# Changing a minibinder against a carboxymuconolactone decarboxylase family protein

The target is a carboxymuconolactone decarboxylase family protein from Glutamicibacter arilaitensis.

Target sequence: MSDRTAELINLRVSQINGCAYCLDLHARKALGASETLQRITLLRAWDECGGLFTEEECAALAIAEAATDLPNPEERIAAVASARLVLSDEQVAAIQWIAIAMNAFNRISILLRHPVKERELS

Starting binder sequence: RKRYTLSVVKRGKRAVLRLTDEDGNSVEFTADNGSLSLKSSIPVSKQEEIQAAFTAIIEEAAGDPRKKMFNLFMSAMDGEDDEDGEESFEFEV

Structure prediction before any mutation:
């Protein structure tokens, strides 16, 4: 899995959980991994963006949302089943691990009150 | 119930968070000067089980003295070359 795709997952999970520290960190990492401001800004509405995100990216984001929001079992099963139409079992497992790990790190950062540093405009 | 080892090793700006099951299957998250990477030896048939165990273990560990483990890892995620260290704990899930 590319760093770019991993950072999309990290950002989306952090948006849902409201982790300011993780949003700051992973937005900078996403830009460093050739992500664009447009895609980062529109990420919270990825499913309304047409072809701005690839089928594989949309599948990864659907898994990440299901792993974070924990909708009813039917919705979680459907998200994974749909993702497997375009992703291998290994890709799905990797996406699930990144989403699970980011959920854990979001909660840790929030509970420990990790600060956000004001940065220079660049 | 099954046993897992959760460990962190931080040296400089690099930290590895590893979960290992009784059979030696593992998932590793490496934070290296802020870059995160993943390495896994977990067979597809055990992915859901071990993912659930990881979630339970992290939730148990986040709210007690074991939080130093996560501070070590998060420091490397932030790219900081502060205090080195290591922690390891066993969990039953």
């Amino acid at each position: 899995m590319s760093d770019r795709t991993a950072e999309l997952i990290n950002l989306r999970v952090s948006q849902i959980n409201g982790c300011a520290y993780c949003l700051d960190l992973h937005a900078r990492k996403a830009l460093g991994a050739s992500e664009t401001l447009q895609r980062i800004t529109l990420l919270r509405a990825w499913d309304e963006c047409g072809g701005l995100f690839t089928e594989e990216e949309c599948a990864a984001l659907a898994i990440a949302e299901a792993a974070t929001d924990l909708p009813n079992p039917e919705e979680r099963i459907a998200a994974v089943a749909s993702a497997r139409l375009v992703l291998s079992d290994e890709q799905v497992a990797a996406i699930q691990w990144i989403a699970i790990a980011m959920n854990a790190f979001n909660r840790i950062s929030i509970l420990l009150r990790h600060p956000v540093k004001e940065r220079e405009l660049s | 119930r099954k046993r897992y080892t959760l460990s962190v090793v931080k040296r400089g700006k690099r930290a590895v968070l590893r979960l290992t099951d009784e059979d030696g299957n593992s998932v590793e998250f490496t934070a290296d000067n802020g870059s995160l990477s993943l390495k896994s030896s977990i067979p597809v048939s055990k992915q859901e089980e071990i993912q659930a165990a990881f979630t339970a273990i992290i939730e148990e560990a986040a709210g007690d003295p074991r939080k130093k483990m996560f501070n070590l890892f998060m420091s490397a995620m932030d790219g900081e070359d502060d205090e080195d260290g290591e922690e390891s704990f066993e969990f039953e899930v």

All structures and binding effects described here are computed predictions, not measurements.

## The binder's two helices and nearby loop

Bearing the Q47R change, the binder is predicted to bind the target far less strongly than its parent, the starting design. Q47, in the binder's first helix, rests against target A93 and forms a hydrogen bond with target W97. With arginine there, the complex cannot be placed reliably. A longer, charged side chain may fit poorly in this largely nonpolar spot.

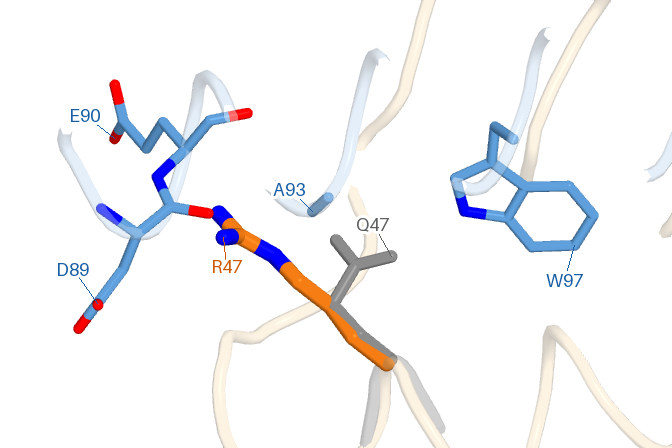
Q47R laid onto the parent's pose near target D89, E90, A93 and W97, with the old side chain gray, the new one orange and target residues blue. Each close-up shows one of several predicted models, with close polar atoms joined by dashes; the text goes by what most predictions agree on, which may be fewer bonds.

Predicted binding after G79E is on par with that of the parent. G79, in a loop after the binder's second helix, has no lasting contact with the target, whereas glutamate lies against target K29 and forms a salt bridge with it. Such pairs often gain little, because both charges are already well served by water. The parent stays unchanged.

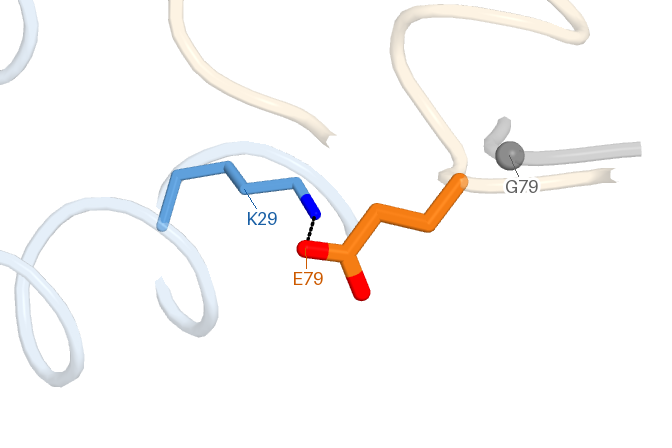
G79E beside target K29.

If F54I is tested, the prediction is that it comes out far behind the parent. F54 extends from the binder's first helix to cover target W97 and I100, and the isoleucine candidate has no dependable bound arrangement. Both residues are hydrophobic, but the smaller, branched one probably cannot replace the broad face of the ring.

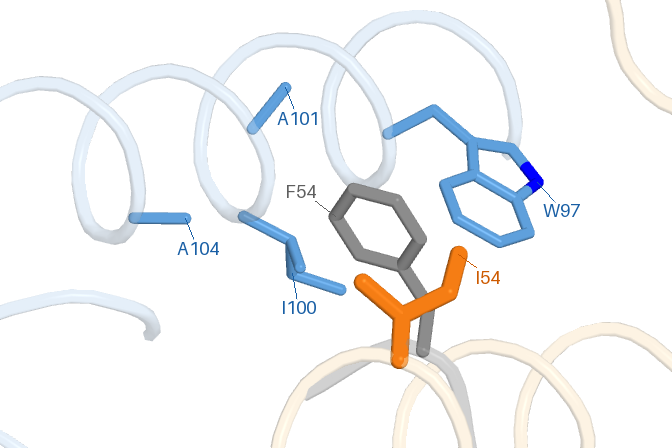
F54I laid onto the parent's pose near target W97, I100, A101 and A104.

F70W is likely neutral for binding, relative to the parent. F70, in the binder's second helix, leans on target I108, and tryptophan does the same. The larger ring finds no new partner, so the extra bulk seems tolerated without being useful. Phenylalanine stays.

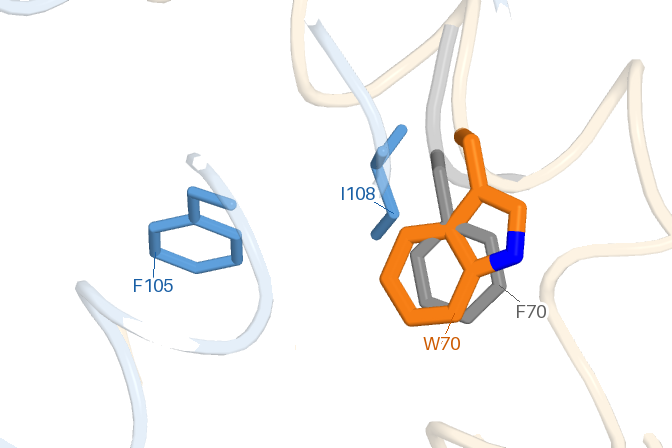
F70W near target F105 and I108.

Together, I58S, K67S and G79E are expected to improve binding greatly, and this candidate becomes the parent. In the binder's first helix, S58 keeps the contact that isoleucine had with target A104. In the second, K67 only grazed target L112, and serine makes no regular contact. E79 again pairs with target K29.

Elsewhere, binder F70 now reaches target F105, and binder D78 gains contact with target L25 and a salt bridge with target R28, while binder G34 loses its backbone hydrogen bond to target K29. Smaller side chains may let the helices settle differently against the target. G79E did little alone, but neither serine is tried separately, so the credit belongs to the combination.

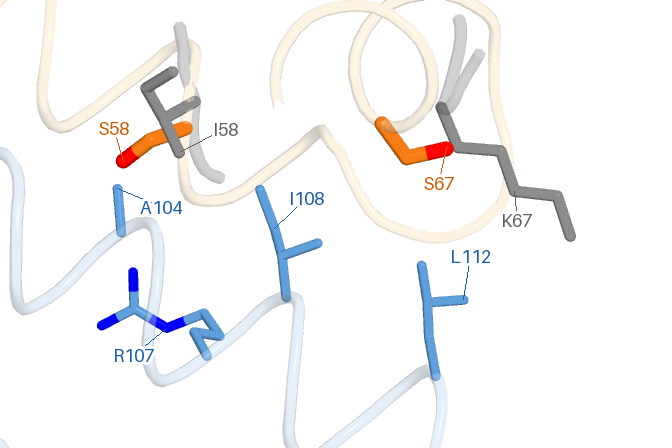
I58S and K67S near target A104, R107, I108 and L112.

## The strands and the surroundings of target W97

Modelled binding by the V44L candidate trails far behind that of the parent, and valine stays. V44, in the binder's first helix, touches target D89, while leucine touches target E90 instead. At a distant part of the interface, binder D78 loses target L25 and binder E79 loses its salt bridge with target K29. The longer side chain may shift the whole binder, so even a conservative change calls for a look beyond its neighbors.

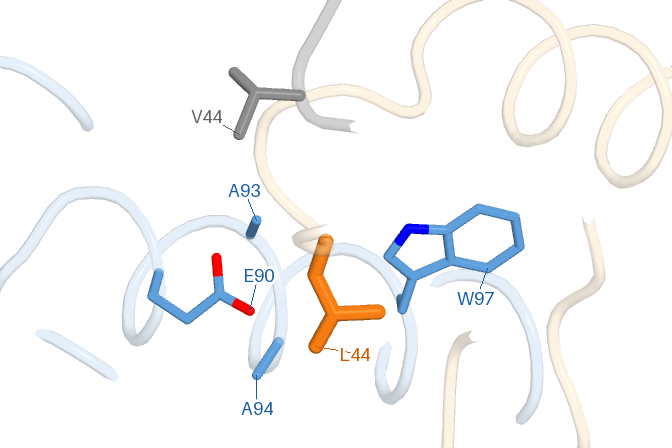
V44L, with the parent laid onto the new pose, near target E90, A93, A94 and W97.

With S35R, the binder is predicted to hold the target with about unchanged strength. S35, on the binder's fourth strand, only brushes target D3. Arginine lies against that aspartate and forms a salt bridge, but the cost of restraining a long, flexible side chain may cancel the attraction. The change is not kept.

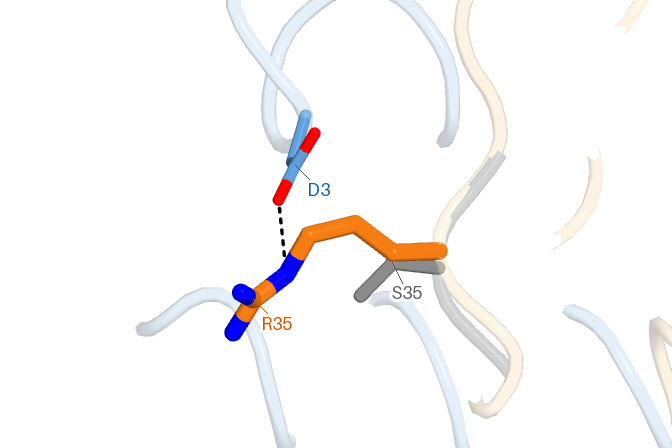
S35R beside target D3.

After L38V, computed binding is comparable to the parent's, and leucine is retained. L38, on the same binder strand, sits against target A94 and W97. Valine keeps both and adds target I98, but binder Q47 loses its hydrogen bond to target W97 and binder M74 loses target Y21. The gain and the losses may roughly balance.

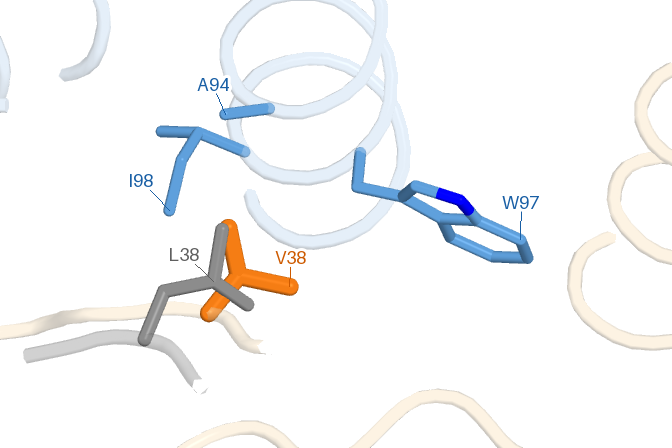
L38V near target A94, W97 and I98.

Put to the test, I42V should come out behind the parent, according to the prediction. I42, in a binder loop, reaches target W97. Valine is one carbon shorter and no longer holds that contact, and binder M74 also slips from target Y21. Reach seems to matter for covering the tryptophan from this loop, and isoleucine stays.

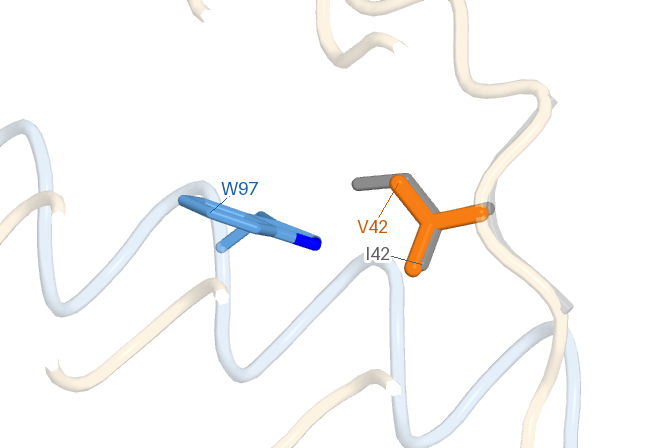
I42V beside target W97.

Relative to the parent, F29Y is likely very detrimental to binding and is dropped. F29, on the binder's third strand, lies against target W97 and A101. Tyrosine keeps both contacts and adds a hydrogen bond to the backbone of W97, but its neighbors rearrange. Binder F54 leaves target W97 and gains target A104, while binder Q47 moves its hydrogen bond from target W97 to Q96, though it still touches W97. Making room for a hydroxyl in this hydrophobic cluster probably costs more than the new bond returns.

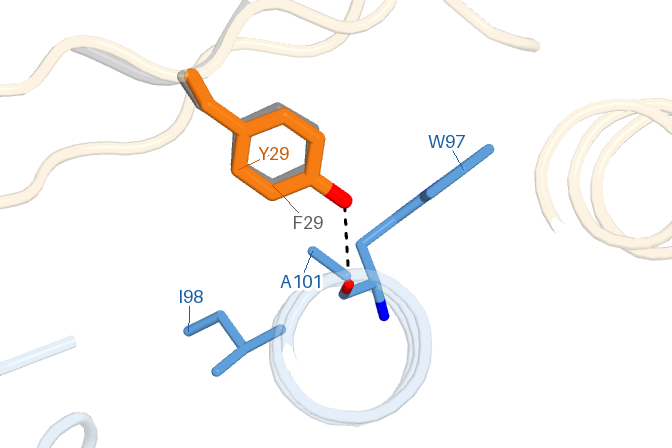
F29Y near target W97, I98 and A101.

## The acidic loop and the hydrophobic face

E80D is expected to improve binding, and this candidate becomes the parent. Binder E80, in the loop after the second helix, makes only glancing contact with target K117, and the shorter aspartate has no consistent partner. Binder E59 now lies against target R107, while binder M74 loses target Y21. These small shifts do not clearly explain the gain.

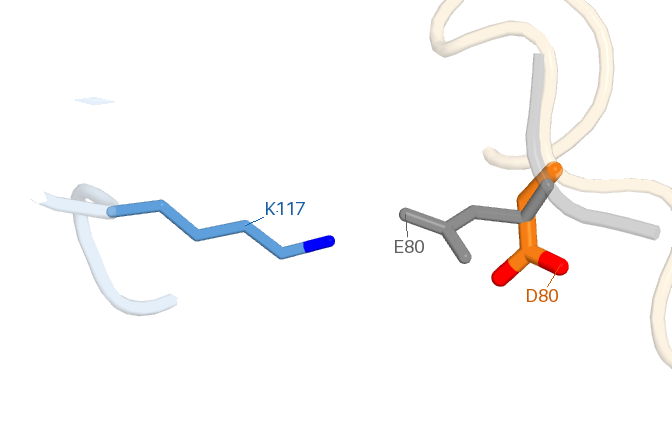
E80D near target K117.

Predicted binding by the candidate combining F29M, I42A and E79D falls short of the parent's, so none of the three is kept. Binder M29 retains target A101 but loses the ring's contact with target W97, and binder A42 loses W97 too. Binder D79 forms a salt bridge with target R28 in place of K29. Binder L36, L38 and Q47 also lose their contacts with target I98, A94 and A93, respectively. Thinner cover around W97 is a plausible cause, in keeping with I42V, but the changes cannot be judged separately.

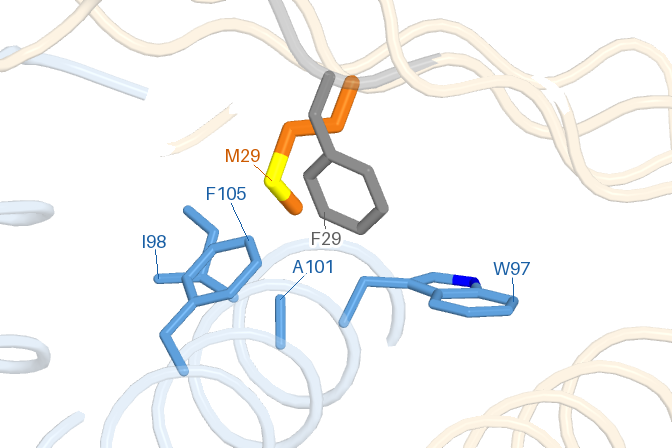
F29M near target W97, I98, A101 and F105.

Carrying I50Y, the binder is predicted to bind about as strongly as the parent. Isoleucine and tyrosine both meet target W97 from the binder's first helix, but with tyrosine, binder I42 loses its own contact with W97. The ring may simply take over surface that a neighbor already covered. The parent stands.

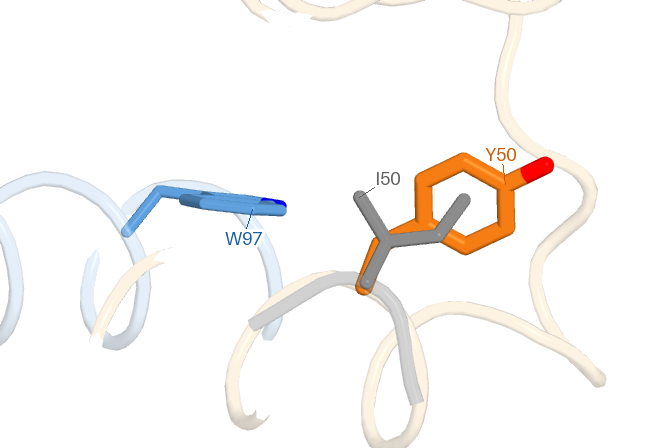
I50Y beside target W97.

Modelled binding after M77F is level with the parent's, and methionine remains. In the parent, M77 reaches from the binder's second helix to target F105, whereas phenylalanine meets target L25. Binder N71 gains target L112, binder M74 gains target I108, and binder D80 forms a salt bridge with target K117. Against that, binder S35 loses a hydrogen bond to target D3, and binder L36 and S58 lose target I98 and A104. The contacts appear to be redistributed with no net benefit.

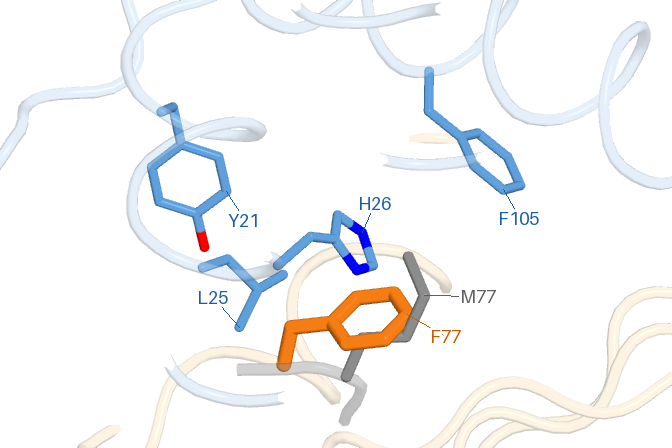
M77F near target Y21, L25, H26 and F105.

## The fourth strand and first helix

If L36H is tested, it is predicted to land far behind the parent. L36, on the binder's fourth strand, makes a nonpolar contact with target I98. With histidine, no reliable placement of the binder emerges. A flat, polar ring that needs hydrogen-bond partners is probably a poor match for an isoleucine surface, and leucine stays.

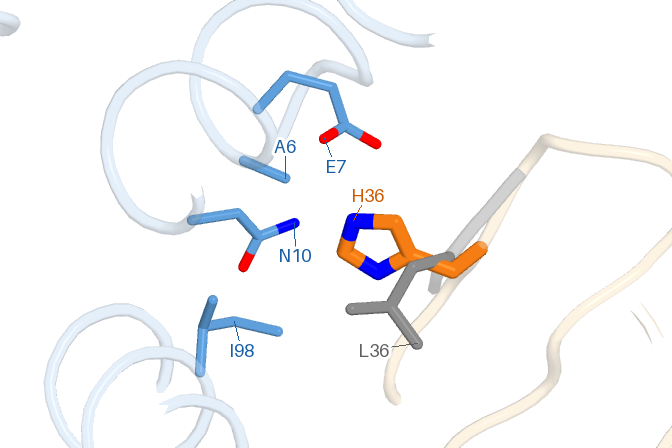
L36H laid onto the parent's pose near target A6, E7, N10 and I98.

Compared with the parent, I50M is likely beneficial for binding, and it is carried forward. Like isoleucine, methionine at binder position 50 rests on target W97, so the contacts alone do not explain the gain. Its flexible, unbranched side chain may fit the tryptophan more closely than either isoleucine or tyrosine, and it generally suits a helix well.

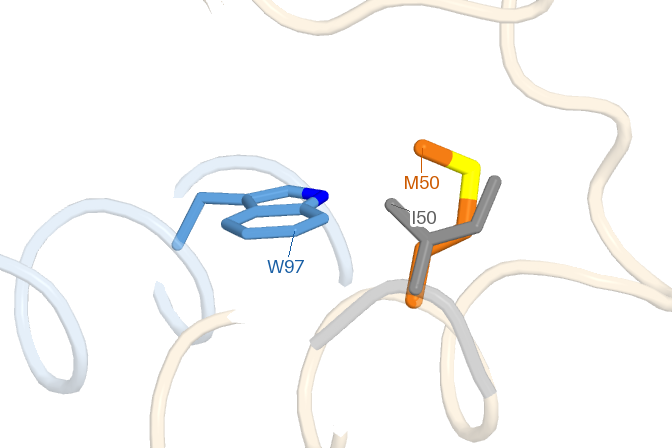
I50M beside target W97.

A56S is expected to leave binding essentially as is. Position 56 lies in the binder's first helix, and neither alanine nor serine there engages the target. The added hydroxyl has no evident role at the interface, and alanine is retained.

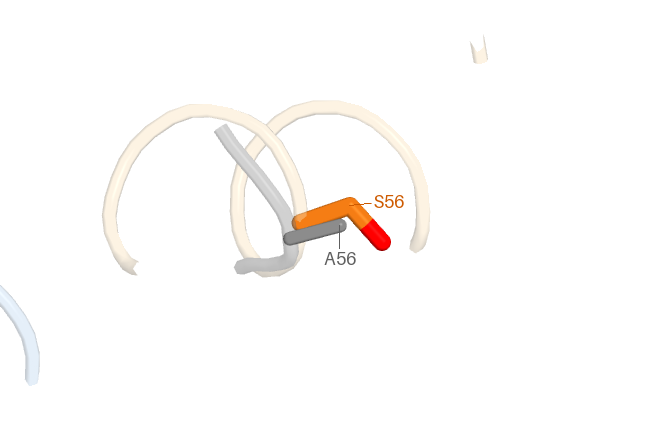
A56S, with no target residue close enough to be drawn.

## What the predictions favor for this target

The best design carries I50M, I58S, K67S, G79E and E80D. It is predicted to bind far better than the starting design, with a confidently modelled interface.

Final binder sequence: RKRYTLSVVKRGKRAVLRLTDEDGNSVEFTADNGSLSLKSSIPVSKQEEMQAAFTAISEEAAGDPRSKMFNLFMSAMDEDDDEDGEESFEFEV

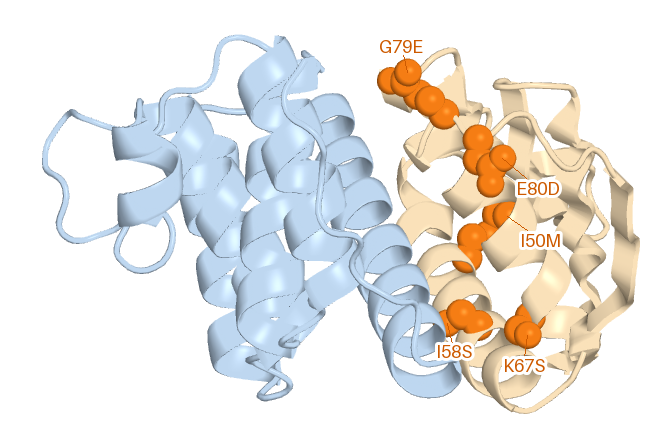
The whole final complex, with the target pale blue, the binder pale orange and side chains that differ from the start shown as orange spheres.

Above all, the predictions favor close, mostly nonpolar cover for target W97 and its neighbors A94, I98, I100 and A101. On the binder, that means phenylalanine at 29 and 54, leucine at 36, leucine or valine at 38, isoleucine at 42 and methionine at 50, alongside V27 and the glutamines at 47 and 51. Valine is preferred to leucine at nearby position 44.

A second patch, around target F105 and I108, is covered by binder L17, F70, F73, M74 and M77. Tryptophan at 70 and phenylalanine at 77 are tolerated without predicted gain. Serines at binder 58 and 67 are favored in combination with E79, and aspartate is favored at 80. Binder E59, D78 and E79 complement target R107, R28 and K29.

The predictions argue against shortening binder residues 42 or 54, and against putting a hydroxyl on the ring at 29, histidine at 36 or arginine at 47. They also give little reason to chase isolated salt bridges, since those added to target K29 and D3 each leave predicted binding about the same.